The target is a DUF4890 domain-containing protein from Chitinophagaceae.

Target sequence: MKKLILLFVLFSIGTTTNAQDFKAMQRSQEKTIKTAYKKKKVTEVEYEKLMREQEVIKQTIEKYEADKNLDPHEKNVIQDKLDRAERRLKRYKTNSERY

Starting minibinder sequence: ELIDLIIKQLKAIKKIYKDLGIKDKDVDKYLDIVLASRTLSKKEKEKVINIFDDAYLEVEVYIRDNSDDKDYAKEYEEFVKEYEDAMKALKKID

Predicted complex (target, then binder):
Amino acid sequence: MKKLILLFVLFSIGTTTNAQDFKAMQRSQEKTIKTAYKKKKVTEVEYEKLMREQEVIKQTIEKYEADKNLDPHEKNVIQDKLDRAERRLKRYKTNSERY
Amino acid sequence: ELIDLIIKQLKAIKKIYKDLGIKDKDVDKYLDIVLASRTLSKKEKEKVINIFDDAYLEVEVYIRDNSDDKDYAKEYEEFVKEYEDAMKALKKID
């Protein structure tokens, strides 16, 4: 689980990543969030925040792709948003675990 | 000097949270800590990163919900730039 999440972050490389690749990354992250909620690893409030963030990421990709190919700045913006969402998911999953 | 960027961002978050009606006592707490000590422990640094990430999401969600407000979008773009500067400063502080 942890290594799979890190692998997705590392897979996201610079100028060769296209909009469809970012869409796939966003969908994979969204699926991971939904699984964490179904398994009760995050609370309902945490899940809602994560999902609102996913909608922002999705809309950002759609906005930038309307323009032709993603330029390097647009790619960095999308990657930064995905990274921030990954940090939040990690925080919420460890925050929710109790002994 | 790096710590001043962190203070600036915490103050910006405090102002924006007031404008948005968001209550978060940790913003005040960590602003007070940084103003008093001008340093952050490793644990305090992690908490400040979390504060910055939470504020960033609140700003993004608000902009999405209020996309017709052009003046507001400009202010929040400036907020995002200051966030980036402050995050870089956080990574440099030991």

Nothing here is measured in a laboratory: all structures and effects on binding are computed predictions.

What happens when the binder takes Y56W and E60W, both in its third helix?

The pair is predicted to be harmful, and the binder can no longer be placed reliably on the target. In the starting design, our first reference, Y56 hydrogen-bonds to the target's K81 and R84, while E60 forms a salt bridge with K81. Tryptophan is bulky and uncharged, so crowding or the lost charge pairing could be responsible.

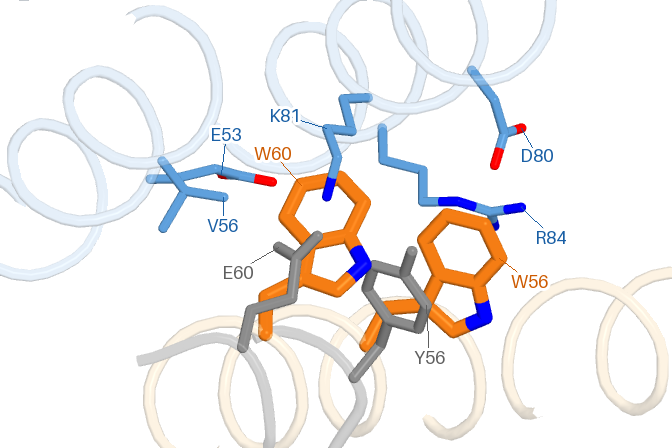
Binder swaps Y56W and E60W near target E53, V56, D80, K81 and R84, with old side chains in gray, new ones in orange and target residues in blue. Each close-up shows one of several predicted models, with close polar atoms joined by dashes; the discussion ignores those that don't recur across predictions.

How does the binder fare with Q9A, L57N and E75Y?

This trial is also predicted to be harmful, with no dependable binding arrangement. The binder's Q9 and E75 make no lasting contact with the target, but L57 rests against target K49, E53 and R88. Those charged side chains have nonpolar stems, which a short, polar asparagine would probably cover less well than leucine.

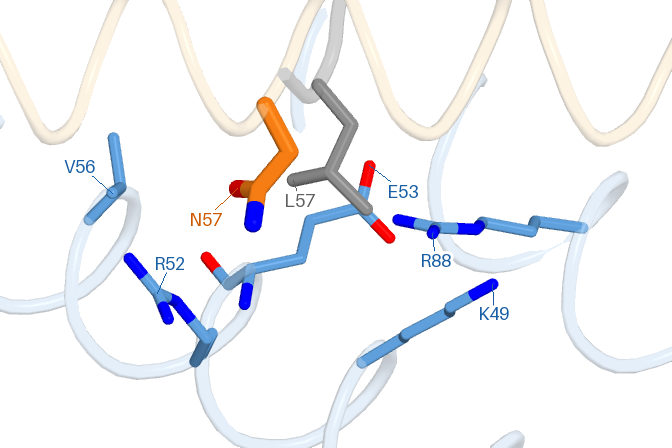
Binder swap L57N beside target K49, R52, E53, V56 and R88.

What do Y56V and the loop swap S67P do?

They are predicted to be very helpful, and this design becomes the reference. The binder's new valine gives up tyrosine's hydrogen bonds but still leans on target R84, while position 67 stays off the interface. Nearby, binder I49 and D53 engage target R91 and binder D54 pairs with K49, as N50 loosens from R91 and D53 from R84 and R87. A smaller side chain may let the helix settle better, or proline may stiffen the loop; the trial cannot separate the two.

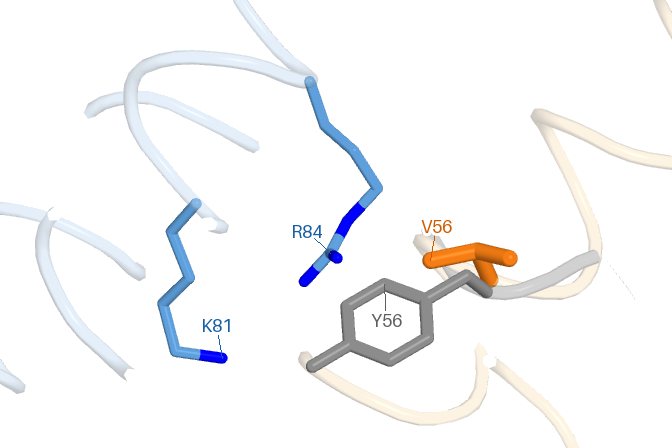
Binder swap Y56V beside target K81 and R84.

What comes of D53N with E60K?

The prediction is that they are very harmful, leaving the binder's placement uncertain. In the reference, binder D53 forms a salt bridge with target R91, and E60 pairs with K81 and R84. Asparagine removes a negative charge and lysine reverses another, which plausibly suits this positive surface poorly.

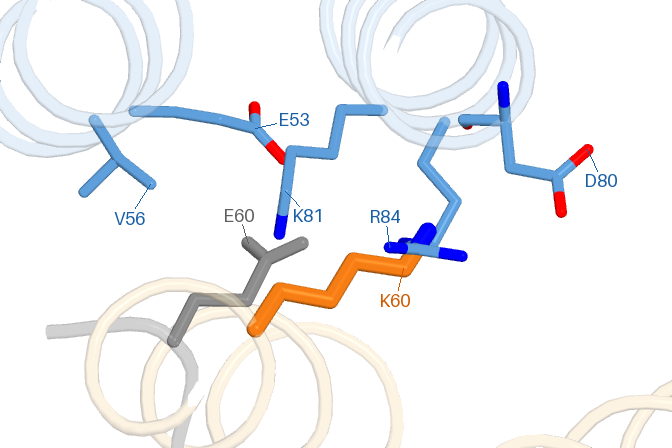
Binder swap E60K, laid onto the reference pose, near target E53, K81 and R84.

How do D53L, L57I and E58A compare with the reference?

This combination is predicted to be very harmful and yields no trustworthy complex. Binder D53 and E58 lose the acidic groups that pair with target R91 and R52. Isoleucine keeps position 57 hydrophobic, but it branches closer to the backbone and may fit differently against target K49, R52 and E53. Any of these changes could contribute.

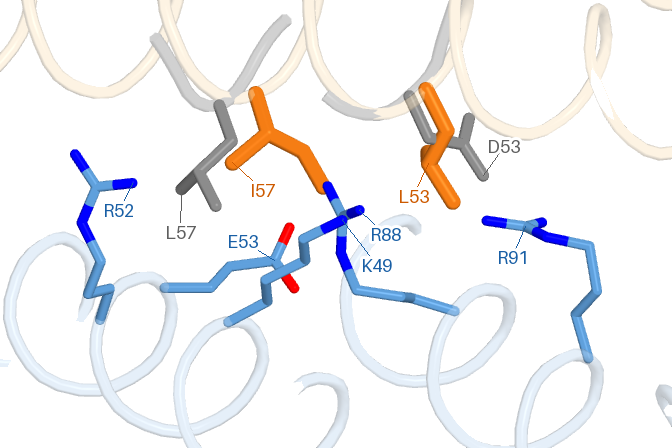
Binder swaps D53L and L57I, laid onto the reference pose, among target K49, R52, E53, R88 and R91.

What about D53K together with E60S?

A very harmful effect is predicted, again without a settled arrangement. The binder's lysine would bring positive charge toward target R88 and R91, and serine cannot replace E60's salt bridges to K81 and R84. Serine does remove an acid from beside target E53, but any relief of that repulsion seems insufficient.

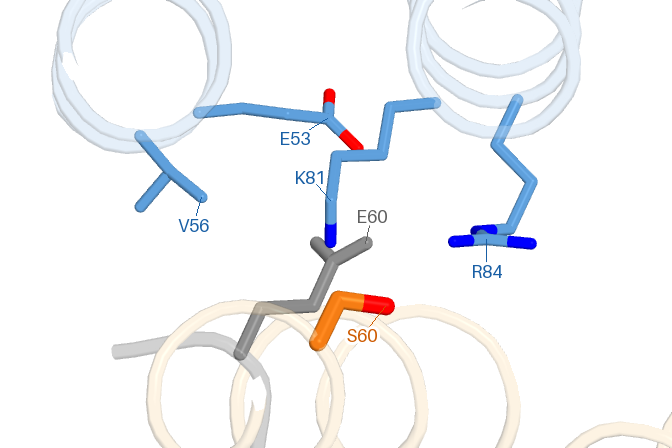
Binder swap E60S, laid onto the reference pose, near target E53, V56, K81 and R84.

Where do K47N, E58K and E60L lead?

They are predicted to be very harmful, and the modelled placement becomes unreliable. Binder K47 only grazes target E97, so the other swaps are likelier causes. E58K turns a partner of target R52 into a like charge, while E60L offers K81 and R84 a hydrocarbon in place of an acid.

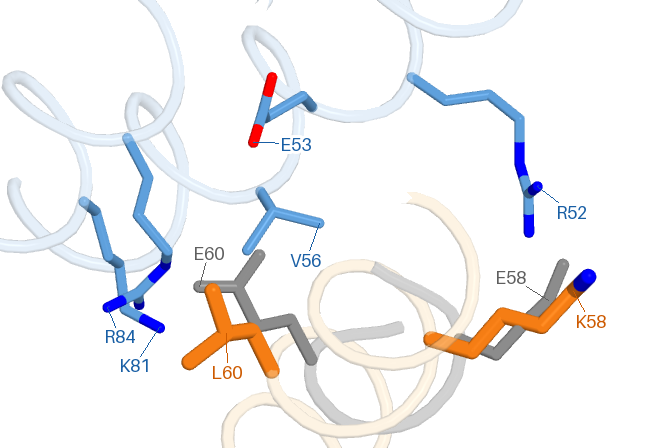
Binder swaps E58K and E60L, laid onto the reference pose, near target R52, E53, K81 and R84.

What is the effect of D54N with V80L, in the binder's fourth helix?

These swaps are predicted to be very harmful, although the binder still docks. Binder D54 forms salt bridges with target K49 and R88, whereas the similarly shaped but neutral asparagine offers only a hydrogen bond to R88. Binder position 80 loses its faint contact with target R84. Charge at 54 therefore seems to matter, though V80L may share the blame.

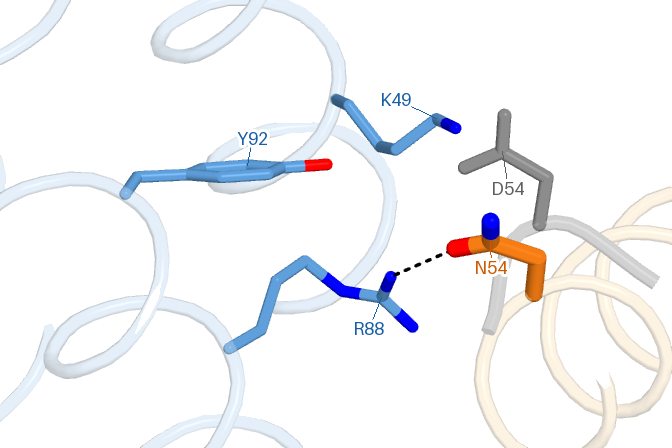
Binder swap D54N beside target K49, R88 and Y92.

How does the design respond to K47A, D53G and E58A?

The set is predicted to be harmful, and the binder shifts on the target. Its glycine barely reaches target R84 and R88, and neither alanine makes a lasting contact. The salt bridges from binder 53 to R91 and from 58 to R52 disappear. Binder D54 turns from K49 to R91, perhaps compensating in part, while glycine may also weaken the helix.

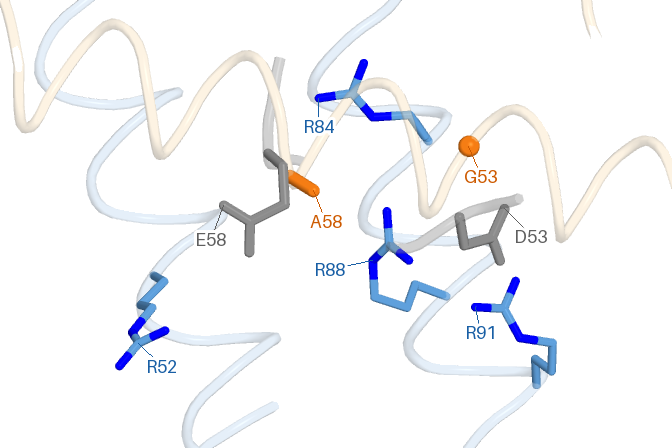
Binder swaps D53G and E58A near target R52, R84, R88 and R91.

What changes with E46K and E60D?

These are predicted to be harmless, with no real gain either, so the reference stays. Binder position 46 remains off the interface. In a shifted arrangement, the shorter D60 keeps the salt bridge to target K81, loses the one to R84, touches target V56 and no longer crowds target E53. Retaining the negative charge may be why this swap is tolerated.

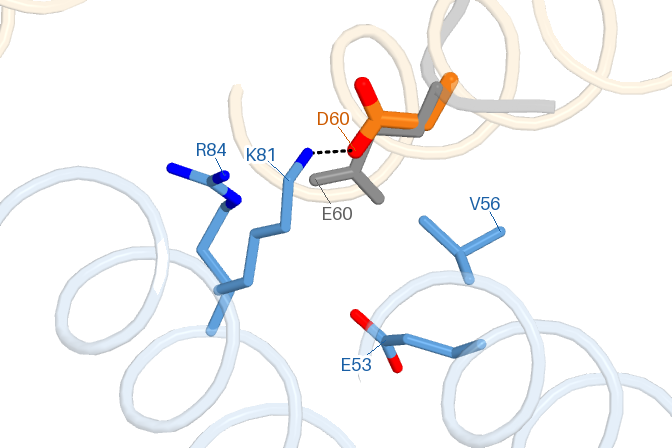
Binder swap E60D among target E53, V56, K81 and R84.

How do K47L, L57Q and E60L turn out?

Together they are predicted to be very harmful, and no convincing complex emerges. Binder K47 is peripheral, but glutamine makes position 57 polar where leucine lies against target K49, R52 and E53. E60L again removes the acid facing K81 and R84. Each of these central positions appears to receive the chemistry that would suit the other.

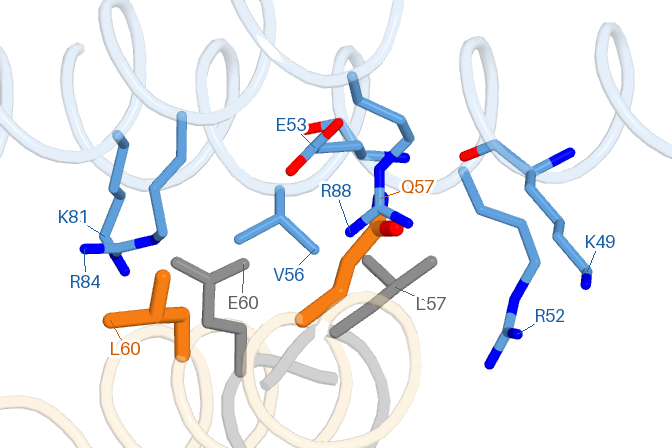
Binder swaps L57Q and E60L, laid onto the reference pose, near target K49, R52, E53, K81 and R84.

What happens with N50D and V61D?

Their predicted effect is very harmful. Binder position 50 loses its light touch on target R91 and only brushes Y92. Position 61 trades slight contact with target R52 and V56 for a salt bridge to R52. The contacts do not explain so large a loss, though aspartate is a poor helix former and this helix is already rich in acids.

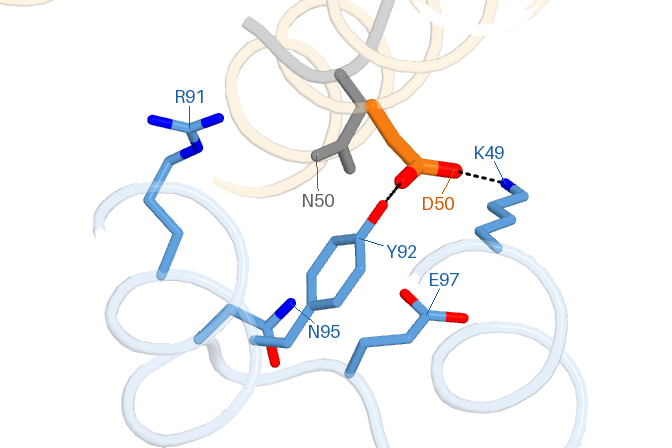
Binder swap N50D near target K49, R91, Y92, N95 and E97.

What do R64M and E84H bring?

They are predicted to be very helpful and give us a new reference. Binder R64 lies against target Q59, whereas the flexible, nonpolar methionine spreads across target E55, V56 and Q59. Binder E84 gives up a salt bridge to target R87, and histidine settles against target D80 as the binder shifts. Broader packing at 64 and the removal of an acid near D80 are both plausible reasons.

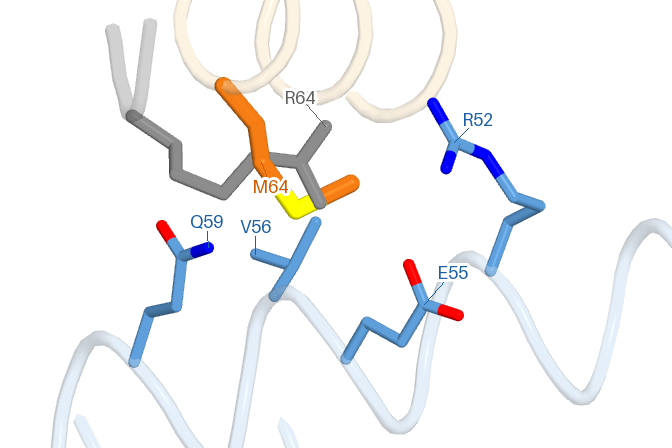
Binder swap R64M beside target R52, E55, V56 and Q59.

How does that design take E60Y and V61K?

This pair is predicted to be very harmful, leaving the binding arrangement unresolved. The binder's tyrosine cannot reproduce E60's salt bridges with target K81 and R84. Lysine puts a positive charge where V61 nestles against target R52, so repulsion may add to the cost.

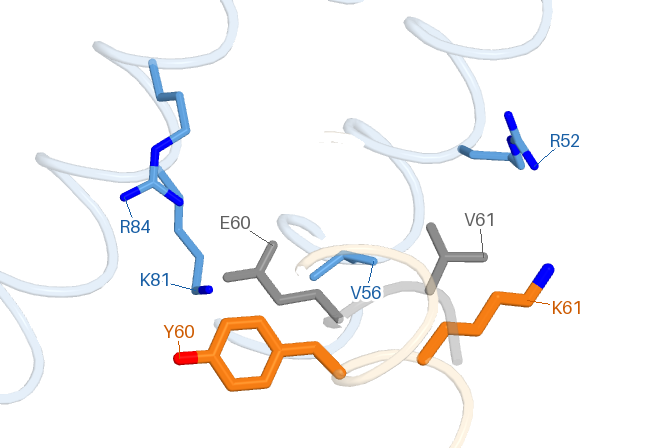
Binder swaps E60Y and V61K near target R52, V56, K81 and R84.

What follows from E60D, V61L and E75M?

The trio is predicted to be helpful and is carried forward as the reference. Binder D60 keeps its contact with target V56 and its salt bridge to K81, but lets go of R84. L61 still lies against target R52, and M75 stays off the interface. Elsewhere, binder Y76 gains a hydrogen bond to K81, Y83 meets R84, and binder K91 moves away from the like-charged target R87. Since E60D brought no gain alongside E46K, leucine's longer reach or these indirect changes may matter more.

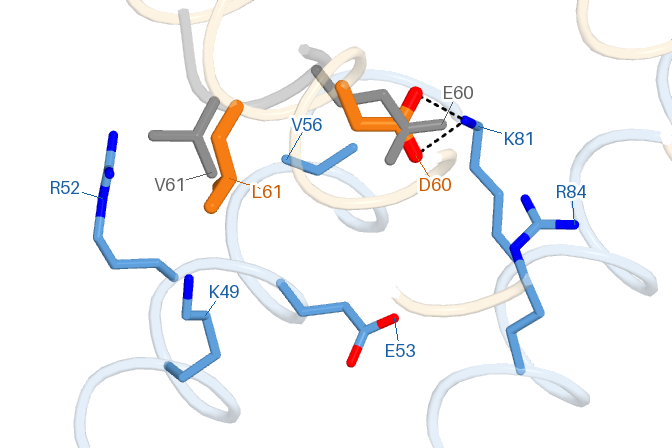
Binder swaps E60D and V61L near target K49, R52, V56, K81 and R84.

What is the result of N50L with L61I?

The two are predicted to be harmful, so the reference stands. Binder N50 rests against target R91 and hydrogen-bonds to it, while leucine makes no lasting contact there. Isoleucine at 61 still touches target R52. The lost hydrogen bond is the more visible explanation, though the altered branching at 61 could also count.

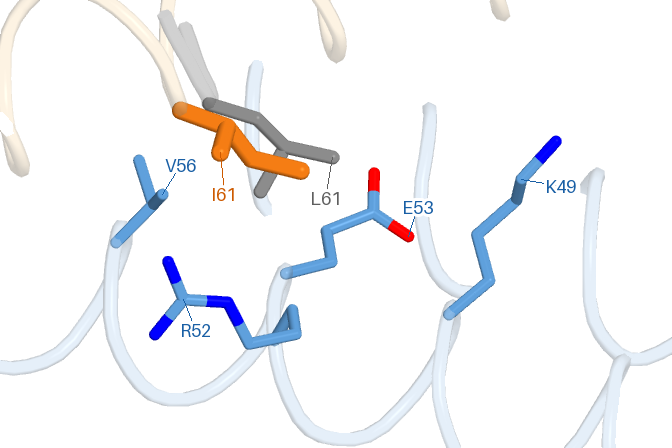
Binder swap L61I beside target K49, R52, E53 and V56.

The best design overall carries Y56V, E60D, V61L, R64M, S67P, E75M and E84H. It is predicted to be a large improvement on the start, with a confidently modelled interface.

Final sequence: ELIDLIIKQLKAIKKIYKDLGIKDKDVDKYLDIVLASRTLSKKEKEKVINIFDDAVLEVDLYIMDNPDDKDYAKMYEEFVKEYHDAMKALKKID

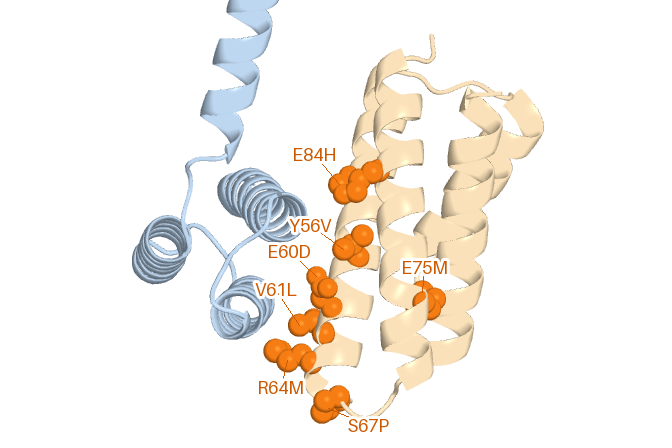
The whole final complex, with the target in pale blue, the binder in pale orange and side chains that differ from the start as orange spheres.

What does this target want from a binder?

The predictions favor a helix that presents well-placed acids to the target's lysines and arginines. In the best design, binder D53 pairs with target R87, D54 with R88 and R91, E58 with K49, D60 with K81 and D65 with R52. Binder N50 adds a hydrogen bond to R91.

Between these, the predictions favor moderately sized nonpolar side chains: binder V56 against target R84, L57 against K49, E53 and R88, L61 against R52, and M64 across target E55, V56 and Q59. From the binder's fourth helix, Y76, Y83 and H84 hydrogen-bond to target K81, R87 and D80, respectively.

The predictions disfavor removing the acids at binder positions 53, 54, 58 or 60, putting tryptophan at 56, making 57 polar, charging 61 or replacing N50. Extra negative charge is not automatically useful, even when it forms a salt bridge. Because every trial combines swaps, these preferences are inferred from patterns, and no single swap has been tested alone.